# Side-chain substitutions in a minibinder against Rab-like protein 5

The target is Rab-like protein 5 from Hymenoptera.

Target sequence: MQPVKIVVIGPVGTGKTTIANFLADATDIASDYRPTQGVRILEFDTANVNVKNKHTKVDVELWDCSGDKKFEDCWPAIRQETQGVIFVYNQNSNDQIKMLERFHDYFVVQAKLESKSCVVFFFNSNEQSTDVPKRISNTFAKISQVNCNVEEGGNKLKTDFQAFLSTLTTRLQEKSEQEENNILRDNQTLLK

Starting binder sequence: SREILERILQALLGIIAEIANADLSPRQKRRFNRMIISLVHDVFTFEQASRRQRRKFFRDARALIRDLRPVLGRERAYRRFKALIREAQ

The two are predicted to dock like this:
């Protein structure tokens, strides 16, 4: 019914905008690629998302967010009602890791978002690398990490996103059902 | 002018804070924050925008002003944004 709000955030120059474009089937990456200025909102649907053994079409509202400090004043608007977070990095460097930890504190810890509502995309543009993504730090220990690229039309990227969306949507449905049950319990108490 | 665009940007960022403290439902805040973020993006691309895109920017800005007036009409950043949009047209 309402689109699932997902934030994509990562250091400048890590492939975040490329990932967002491929997930949304946006055509603007074909001629003049430029880093995202501020925040860009992409709306699309993803077919064949598995939610409790049913294949569902899920509407997505993807917020492609610049990691540049000058856009930090936008963070309250970006965080409002965010349901999932995709962290992007492309180097196991202290600078990128520090930035990811800062993003995690604001968008996950302060928002009280669950770790299964998050995923880390290590964007590997080197086609020769087969290394499994390493855990960034203890902060991300419970958050899944996948190695992603845009080879073969981004098929792996789209598959990994579909899997994340399946987990996220299933959890959102569980929370909705639990809240409905709590309302029914409260109503039964009032009747007694 | 670039100076007016920078001032519009700063006013939009101020409205984000005013919305956070406003008597609005979470869904209403999400709707308004989406409108603001789209305008912020448009400010950064304004100098490369077509005449049609620039007219759309002002149309969207006026819609935001109209829709926020009942809740933020007395707020400082809202009032500044309204004045700047009127000046820039």
């Amino acid at each position: 019914m309402q689109p699932v709000k997902i934030v994509v955030i990562g250091p400048v120059g890590t492939g975040k905008t490329t990932i967002a474009n491929f997930l949304a089937d946006a055509t603007d990456i074909a001629s003049d690629y430029r880093p995202t200025q501020g925040v860009r909102i992409l709306e699309f649907d993803t077919a064949n998302v598995n939610v409790k053994n049913k294949h569902t079409k899920v509407d997505v509202e993807l917020w492609d967010c610049s990691g540049d400090k000058k856009f930090e004043d936008c963070w309250p608007a970006i965080r409002q009602e965010t349901q999932g977070v995709i962290f992007v990095y492309n180097q196991n460097s202290n600078d990128q890791i520090k930035m990811l930890e800062r993003f995690h504190d604001y968008f996950v810890v302060q928002a009280k978002l669950e770790s299964k509502s998050c995923v880390v995309f290590f964007f590997n543009s080197n086609e020769q690398s087969t290394d499994v993504p390493k855990r960034i730090s203890n902060t991300f220990a419970k958050i899944s990490q996948v190695n992603c690229n845009v080879e073969e039309g981004g098929n792996k990227l789209k598959t990994d996103f579909q899997a994340f969306l399946s987990t996220l949507t299933t959890r959102l449905q569980e929370k909705s059902e639990q809240e409905e049950n709590n309302i029914l319990r409260d109503n039964q108490t009032l009747l007694k | 002018s670039r100076e007016i665009l920078e001032r519009i940007l700063q006013a939009l960022l101020g409205i984000i804070a005013e919305i956070a403290n406003a008597d609005l439902s979470p869904r209403q805040k999400r709707r308004f924050n989406r409108m603001i973020i789209s305008l912020v993006h448009d400010v950064f691309t304004f100098e490369q925008a077509s005449r049609r895109q620039r007219r759309k920017f002002f149309r969207d800005a006026r819609a935001l002003i109209r829709d926020l007036r009942p809740v933020l009409g007395r707020e400082r950043a809202y009032r500044r944004f309204k004045a700047l949009i009127r000046e820039a047209q």

All structures and binding changes here are computational predictions, not laboratory measurements.

## 1. Leu13→Glu

Q: With the starting binder as the template, what does Leu13→Glu in helix 1 do?

A: This design is expected to be a much weaker binder, so the template stays. Leu13 rests against the target's Asp73, whereas the glutamate version cannot be placed reliably on the target. Repulsion between two neighboring acidic side chains is a plausible cause.

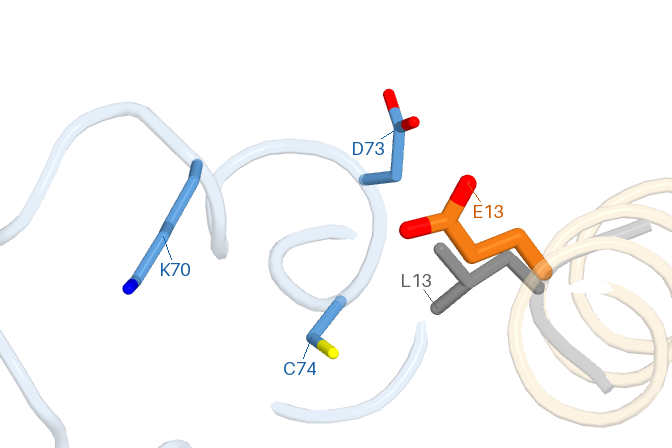
Leu13→Glu is overlaid on the template's pose near target Lys70, Asp73 and Cys74, with the old side chain gray, the new one orange and target residues blue. Dashes in these pictures mark polar contacts in a single prediction; the text goes by what most predictions agree on, which may be fewer bonds.

## 2. Ala11→Val

Q: How does Ala11→Val, also in helix 1, compare with the template?

A: Predicted binding is about the same, and alanine is retained. Neither side chain consistently reaches the target, which may explain the indifference. Elsewhere, the binder's Arg34 loses its packing against target Glu43 at no evident cost.

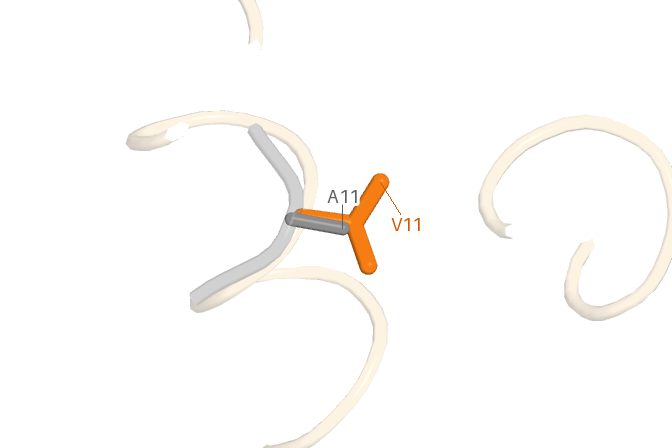
Ala11→Val is shown with no target residue close enough to draw.

## 3. Val40→Phe

Q: What follows from Val40→Phe in helix 2?

A: A far weaker binder is expected, and the substitution is dropped. Val40 only grazes the target's Cys74, and with phenylalanine no dependable binding arrangement emerges. The ring probably needs more room than is available: a light contact need not mean an empty pocket.

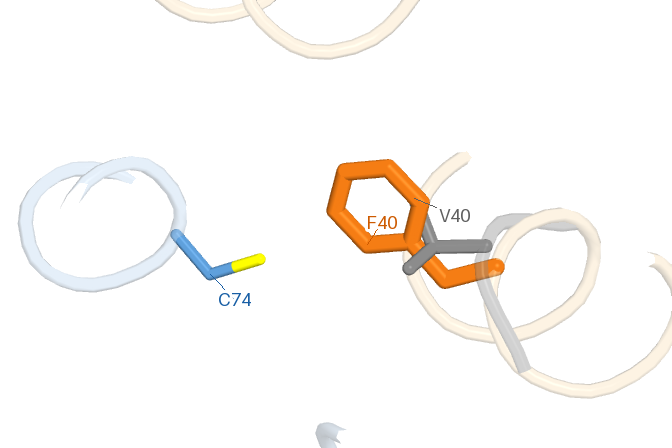
Val40→Phe is superimposed on the template's pose beside target Cys74.

## 4. Arg34→Met

Q: How does the design with Arg34→Met in helix 2 fare?

A: It is expected to bind much more weakly, so arginine stays. The binder's Arg34 forms salt bridges with target Glu43 and Glu61 and lies against Ile41 and Trp63. With methionine, the binder's placement becomes uncertain. Methionine offers a long nonpolar chain but no charge, suggesting that the salt bridges matter.

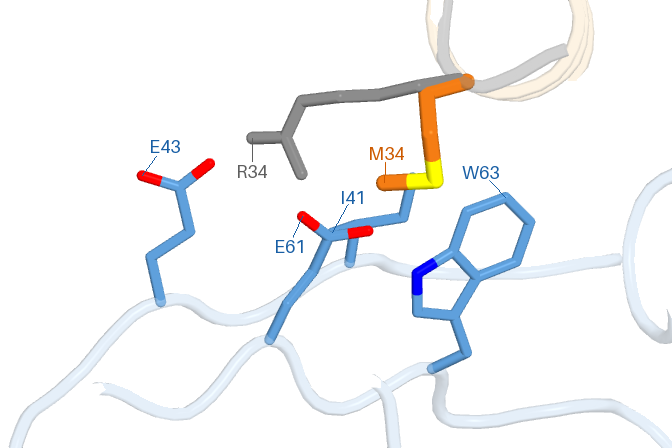
Arg34→Met is laid onto the template's pose among target Ile41, Glu43, Glu61 and Trp63.

## 5. Arg30→Glu

Q: What is the effect of Arg30→Glu, one turn earlier in helix 2?

A: The prediction is a far weaker binder, leaving the template unchanged. Arg30 touches the target's Gln2, Lys5 and Glu81, hydrogen-bonds to its Pro3 backbone and forms a salt bridge with its Glu61. The glutamate design yields no trustworthy complex. Reversing the charge likely turns attraction to this acidic patch into repulsion.

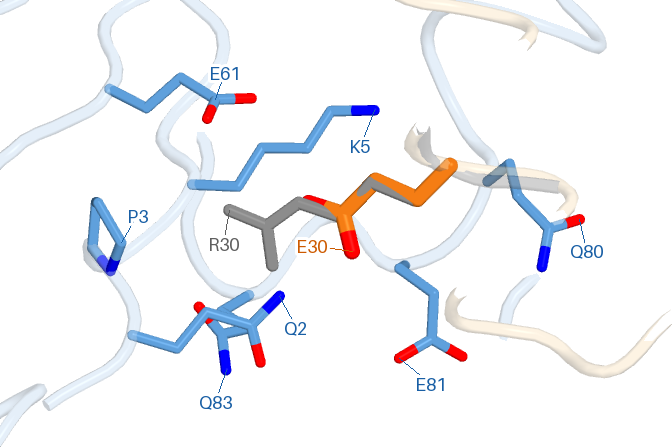
Arg30→Glu is overlaid on the template's pose, with target residues including Gln2, Pro3, Lys5, Glu61 and Glu81.

## 6. Ser38→Tyr

Q: What does Ser38→Tyr in helix 2 do?

A: This design is expected to be a stronger binder and becomes the template. Serine scarcely reaches the target's Ile41, while tyrosine settles against it and hydrogen-bonds to target Glu43. Tyrosine seems to suit this mixed surface, offering a ring to the nonpolar residue and a hydroxyl to the acidic one.

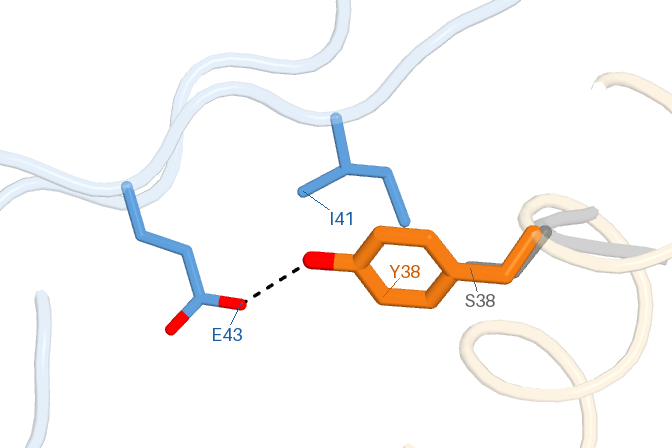
Ser38→Tyr appears beside target Ile41 and Glu43.

## 7. Val40→Leu

Q: How does Val40→Leu in helix 2 affect the new template?

A: Much weaker binding is expected, so valine remains. In this template Val40 sits against the target's Val39, but the leucine design has no convincing bound position. Leucine and phenylalanine are both hydrophobic and both fare badly, which points to a tight limit on size or shape.

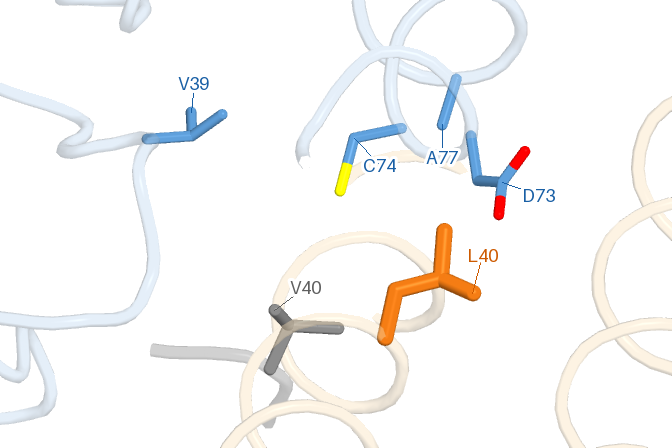
Val40→Leu is shown with target Val39, Asp73, Cys74 and Ala77.

## 8. Ile16→Leu

Q: What comes of Ile16→Leu in helix 1?

A: The design is expected to be a weaker binder and is set aside. Ile16 contacts the target's Pro76 and Ala77. Leucine keeps Ala77 but trades Pro76 for Cys74, and the binder's Ile37 loses its own contact with Ala77. The two side chains are the same size, so the position of the branch probably decides the fit.

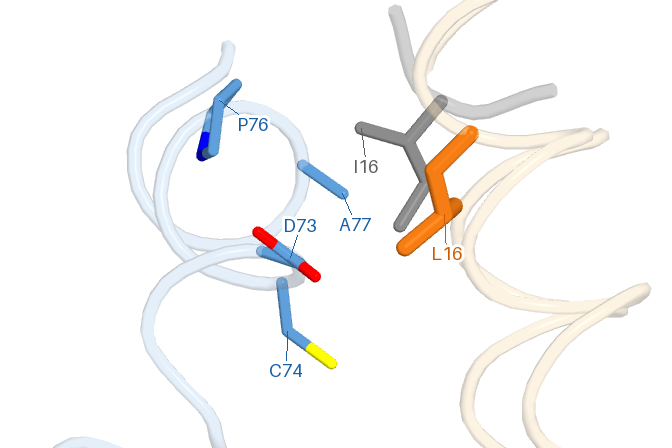
Ile16→Leu is drawn near target Asp73, Cys74, Pro76 and Ala77.

## 9. Phe44→Val

Q: How does Phe44→Val in helix 2 compare with the template?

A: A stronger binder is expected, and Val44 joins Tyr38 in the template. Phenylalanine contacts the target's Phe71, while valine meets both Phe71 and Gln37. The binder's His41 also gains a hydrogen bond to the backbone of target Val39. The smaller side chain may let this stretch of helix seat more closely.

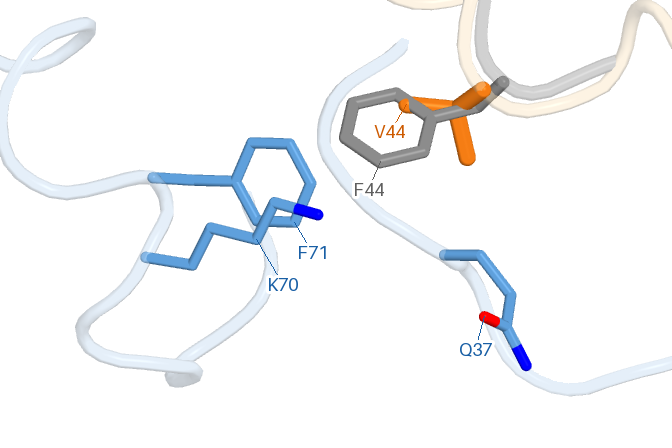
Phe44→Val appears with target Gln37, Lys70 and Phe71.

## 10. Tyr38→Glu

Q: What happens with Tyr38→Glu in helix 2?

A: Predicted binding weakens, so the template keeps tyrosine. Glutamate only brushes the target's Ile41 and lacks tyrosine's hydrogen bond to target Glu43. The bond from binder His41 to target Val39 disappears too. Like serine, glutamate seems to cover Ile41 poorly, and its charge may also repel Glu43.

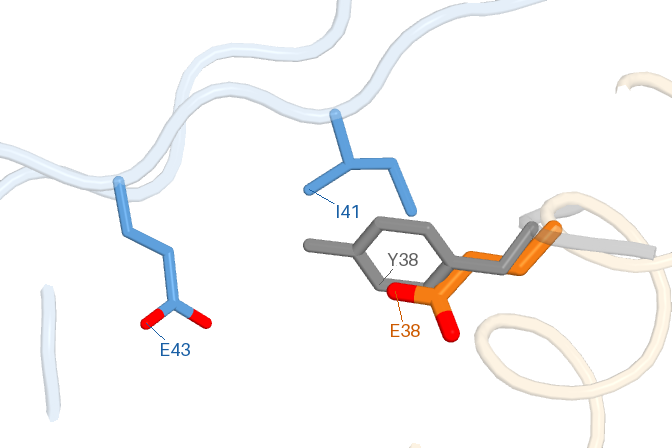
Tyr38→Glu is shown next to target Ile41 and Glu43.

## 11. Gln48→Ser

Q: What is the effect of Gln48→Ser at the end of helix 2?

A: The design is expected to bind about as well as the template, which keeps Gln48. Neither residue makes a lasting contact with the target, so shortening this polar side chain apparently removes little of use.

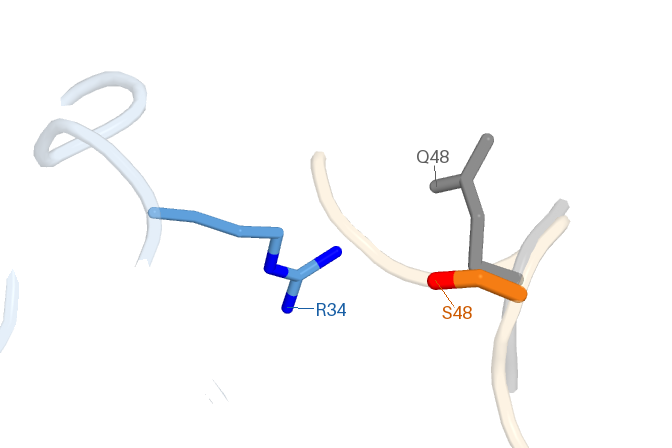
Gln48→Ser is drawn with the target's own Arg34.

## 12. Val44→Leu

Q: How does the design with Val44→Leu in helix 2 fare?

A: No appreciable change in binding is expected, and valine stays. Leucine preserves the contact with target Phe71 but loses the one with Gln37. Touching Gln37 therefore seems dispensable, and valine's advantage over phenylalanine more likely comes from avoiding a bulky ring.

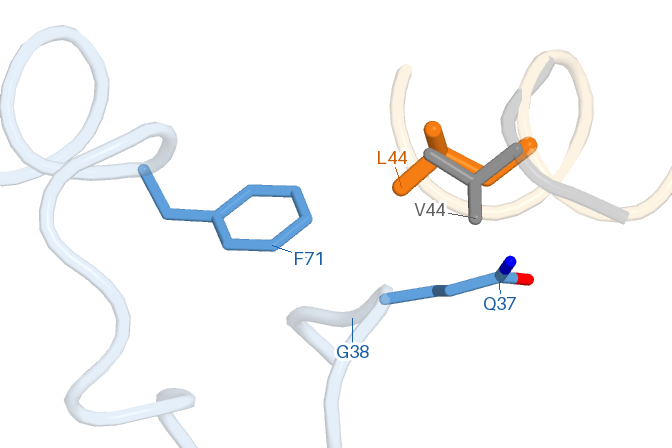
Val44→Leu appears near target Gln37, Gly38 and Phe71.

## 13. Leu13→Met

Q: What follows from Leu13→Met in helix 1?

A: The result is expected to be a stronger binder, and Met13 enters the template. Leucine touches only Asp73 on the target, whereas methionine also reaches Phe71 and Cys74. The binder's Val40 gains contact with Cys74 as well. A flexible, unbranched chain probably reaches this nonpolar patch more easily, without the charge that glutamate brings near Asp73.

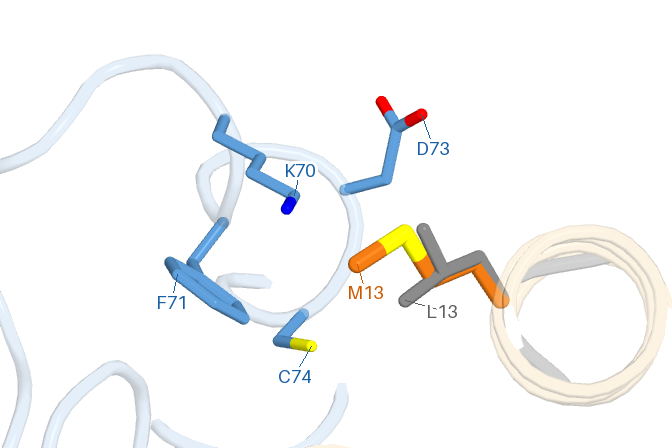
Leu13→Met is shown among target Lys70, Phe71, Asp73 and Cys74.

## 14. Ala49→Leu

Q: What does Ala49→Leu do in the loop after helix 2?

A: Expected binding is essentially unchanged, and the substitution is not carried forward. Neither side chain engages the target consistently. The binder's Val40 loses contact with target Cys74, which suggests that this contact is not the main source of Met13's benefit.

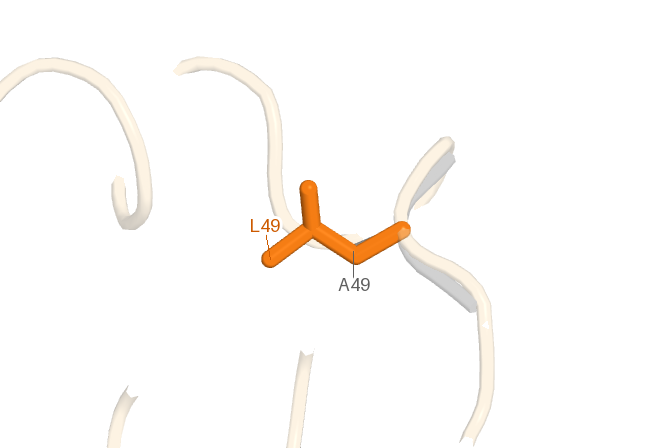
Ala49→Leu is shown without target residues, as none lies near enough.

## 15. Val44→Ser

Q: How does Val44→Ser in helix 2 compare with the template?

A: It is expected to make a much weaker binder, so valine is kept. Serine still touches target Phe71 but loses Gln37, and contacts shift across the interface. The binder's Met13, Pro26 and Lys29 part from target Phe71, Glu81 and Gln80, respectively. Meanwhile, binder Leu9 and Val40 pick up Phe71, and Arg30 gains a salt bridge with target Glu81. These gains do not compensate. Since leucine loses Gln37 harmlessly, the likelier problem is a small polar group facing Phe71.

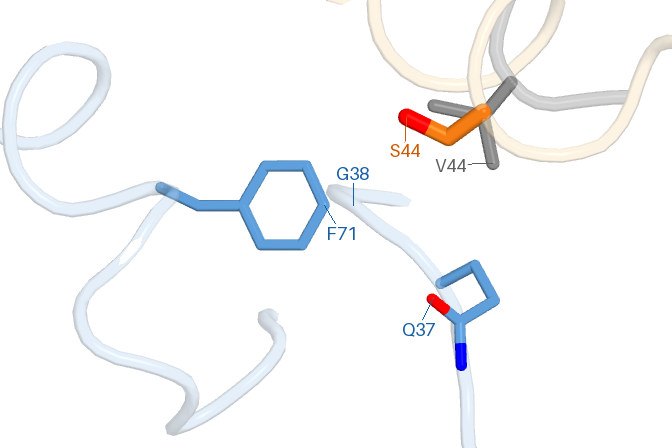
Val44→Ser is drawn beside target Gln37, Gly38 and Phe71.

## What this target wants from a binder

The best overall is design 13, which combines Ser38→Tyr, Phe44→Val and Leu13→Met. Its interface is modelled with confidence, and it is expected to be a much stronger binder than the starting design.

Final sequence: SREILERILQALMGIIAEIANADLSPRQKRRFNRMIIYLVHDVVTFEQASRRQRRKFFRDARALIRDLRPVLGRERAYRRFKALIREAQ

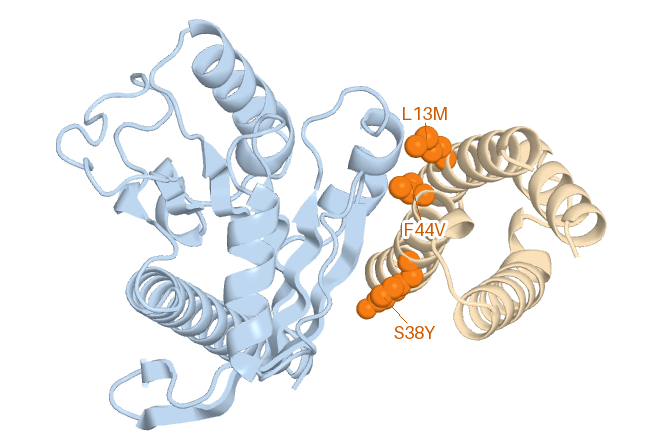
The whole final complex shows the target in pale blue and the binder in pale orange, with side chains that differ from the start as orange spheres.

Binder helix 2 carries most of the interface. The predictions favor arginines at positions 30 and 34, facing the acidic patch around target Glu43 and Glu61, and tyrosine at 38 for both packing and hydrogen bonding. Binder Ile37 lies among target Val39, Ile41, Trp63, Cys74 and Ala77, and binder His41 bonds to the target's backbone, though neither is tested by substitution.

Along the target surface from Phe71 to Ala77, the predictions favor nonpolar binder side chains of particular shapes: flexible methionine at 13, isoleucine at 16, compact valine at 40, and valine or leucine at 44. The substitutions tried at 11, 48 and 49 make little difference.

The predictions argue against glutamate at 13, 30 or 38, loss of the charge at 34, leucine at 16, extra bulk at 40, and phenylalanine or, especially, serine at 44.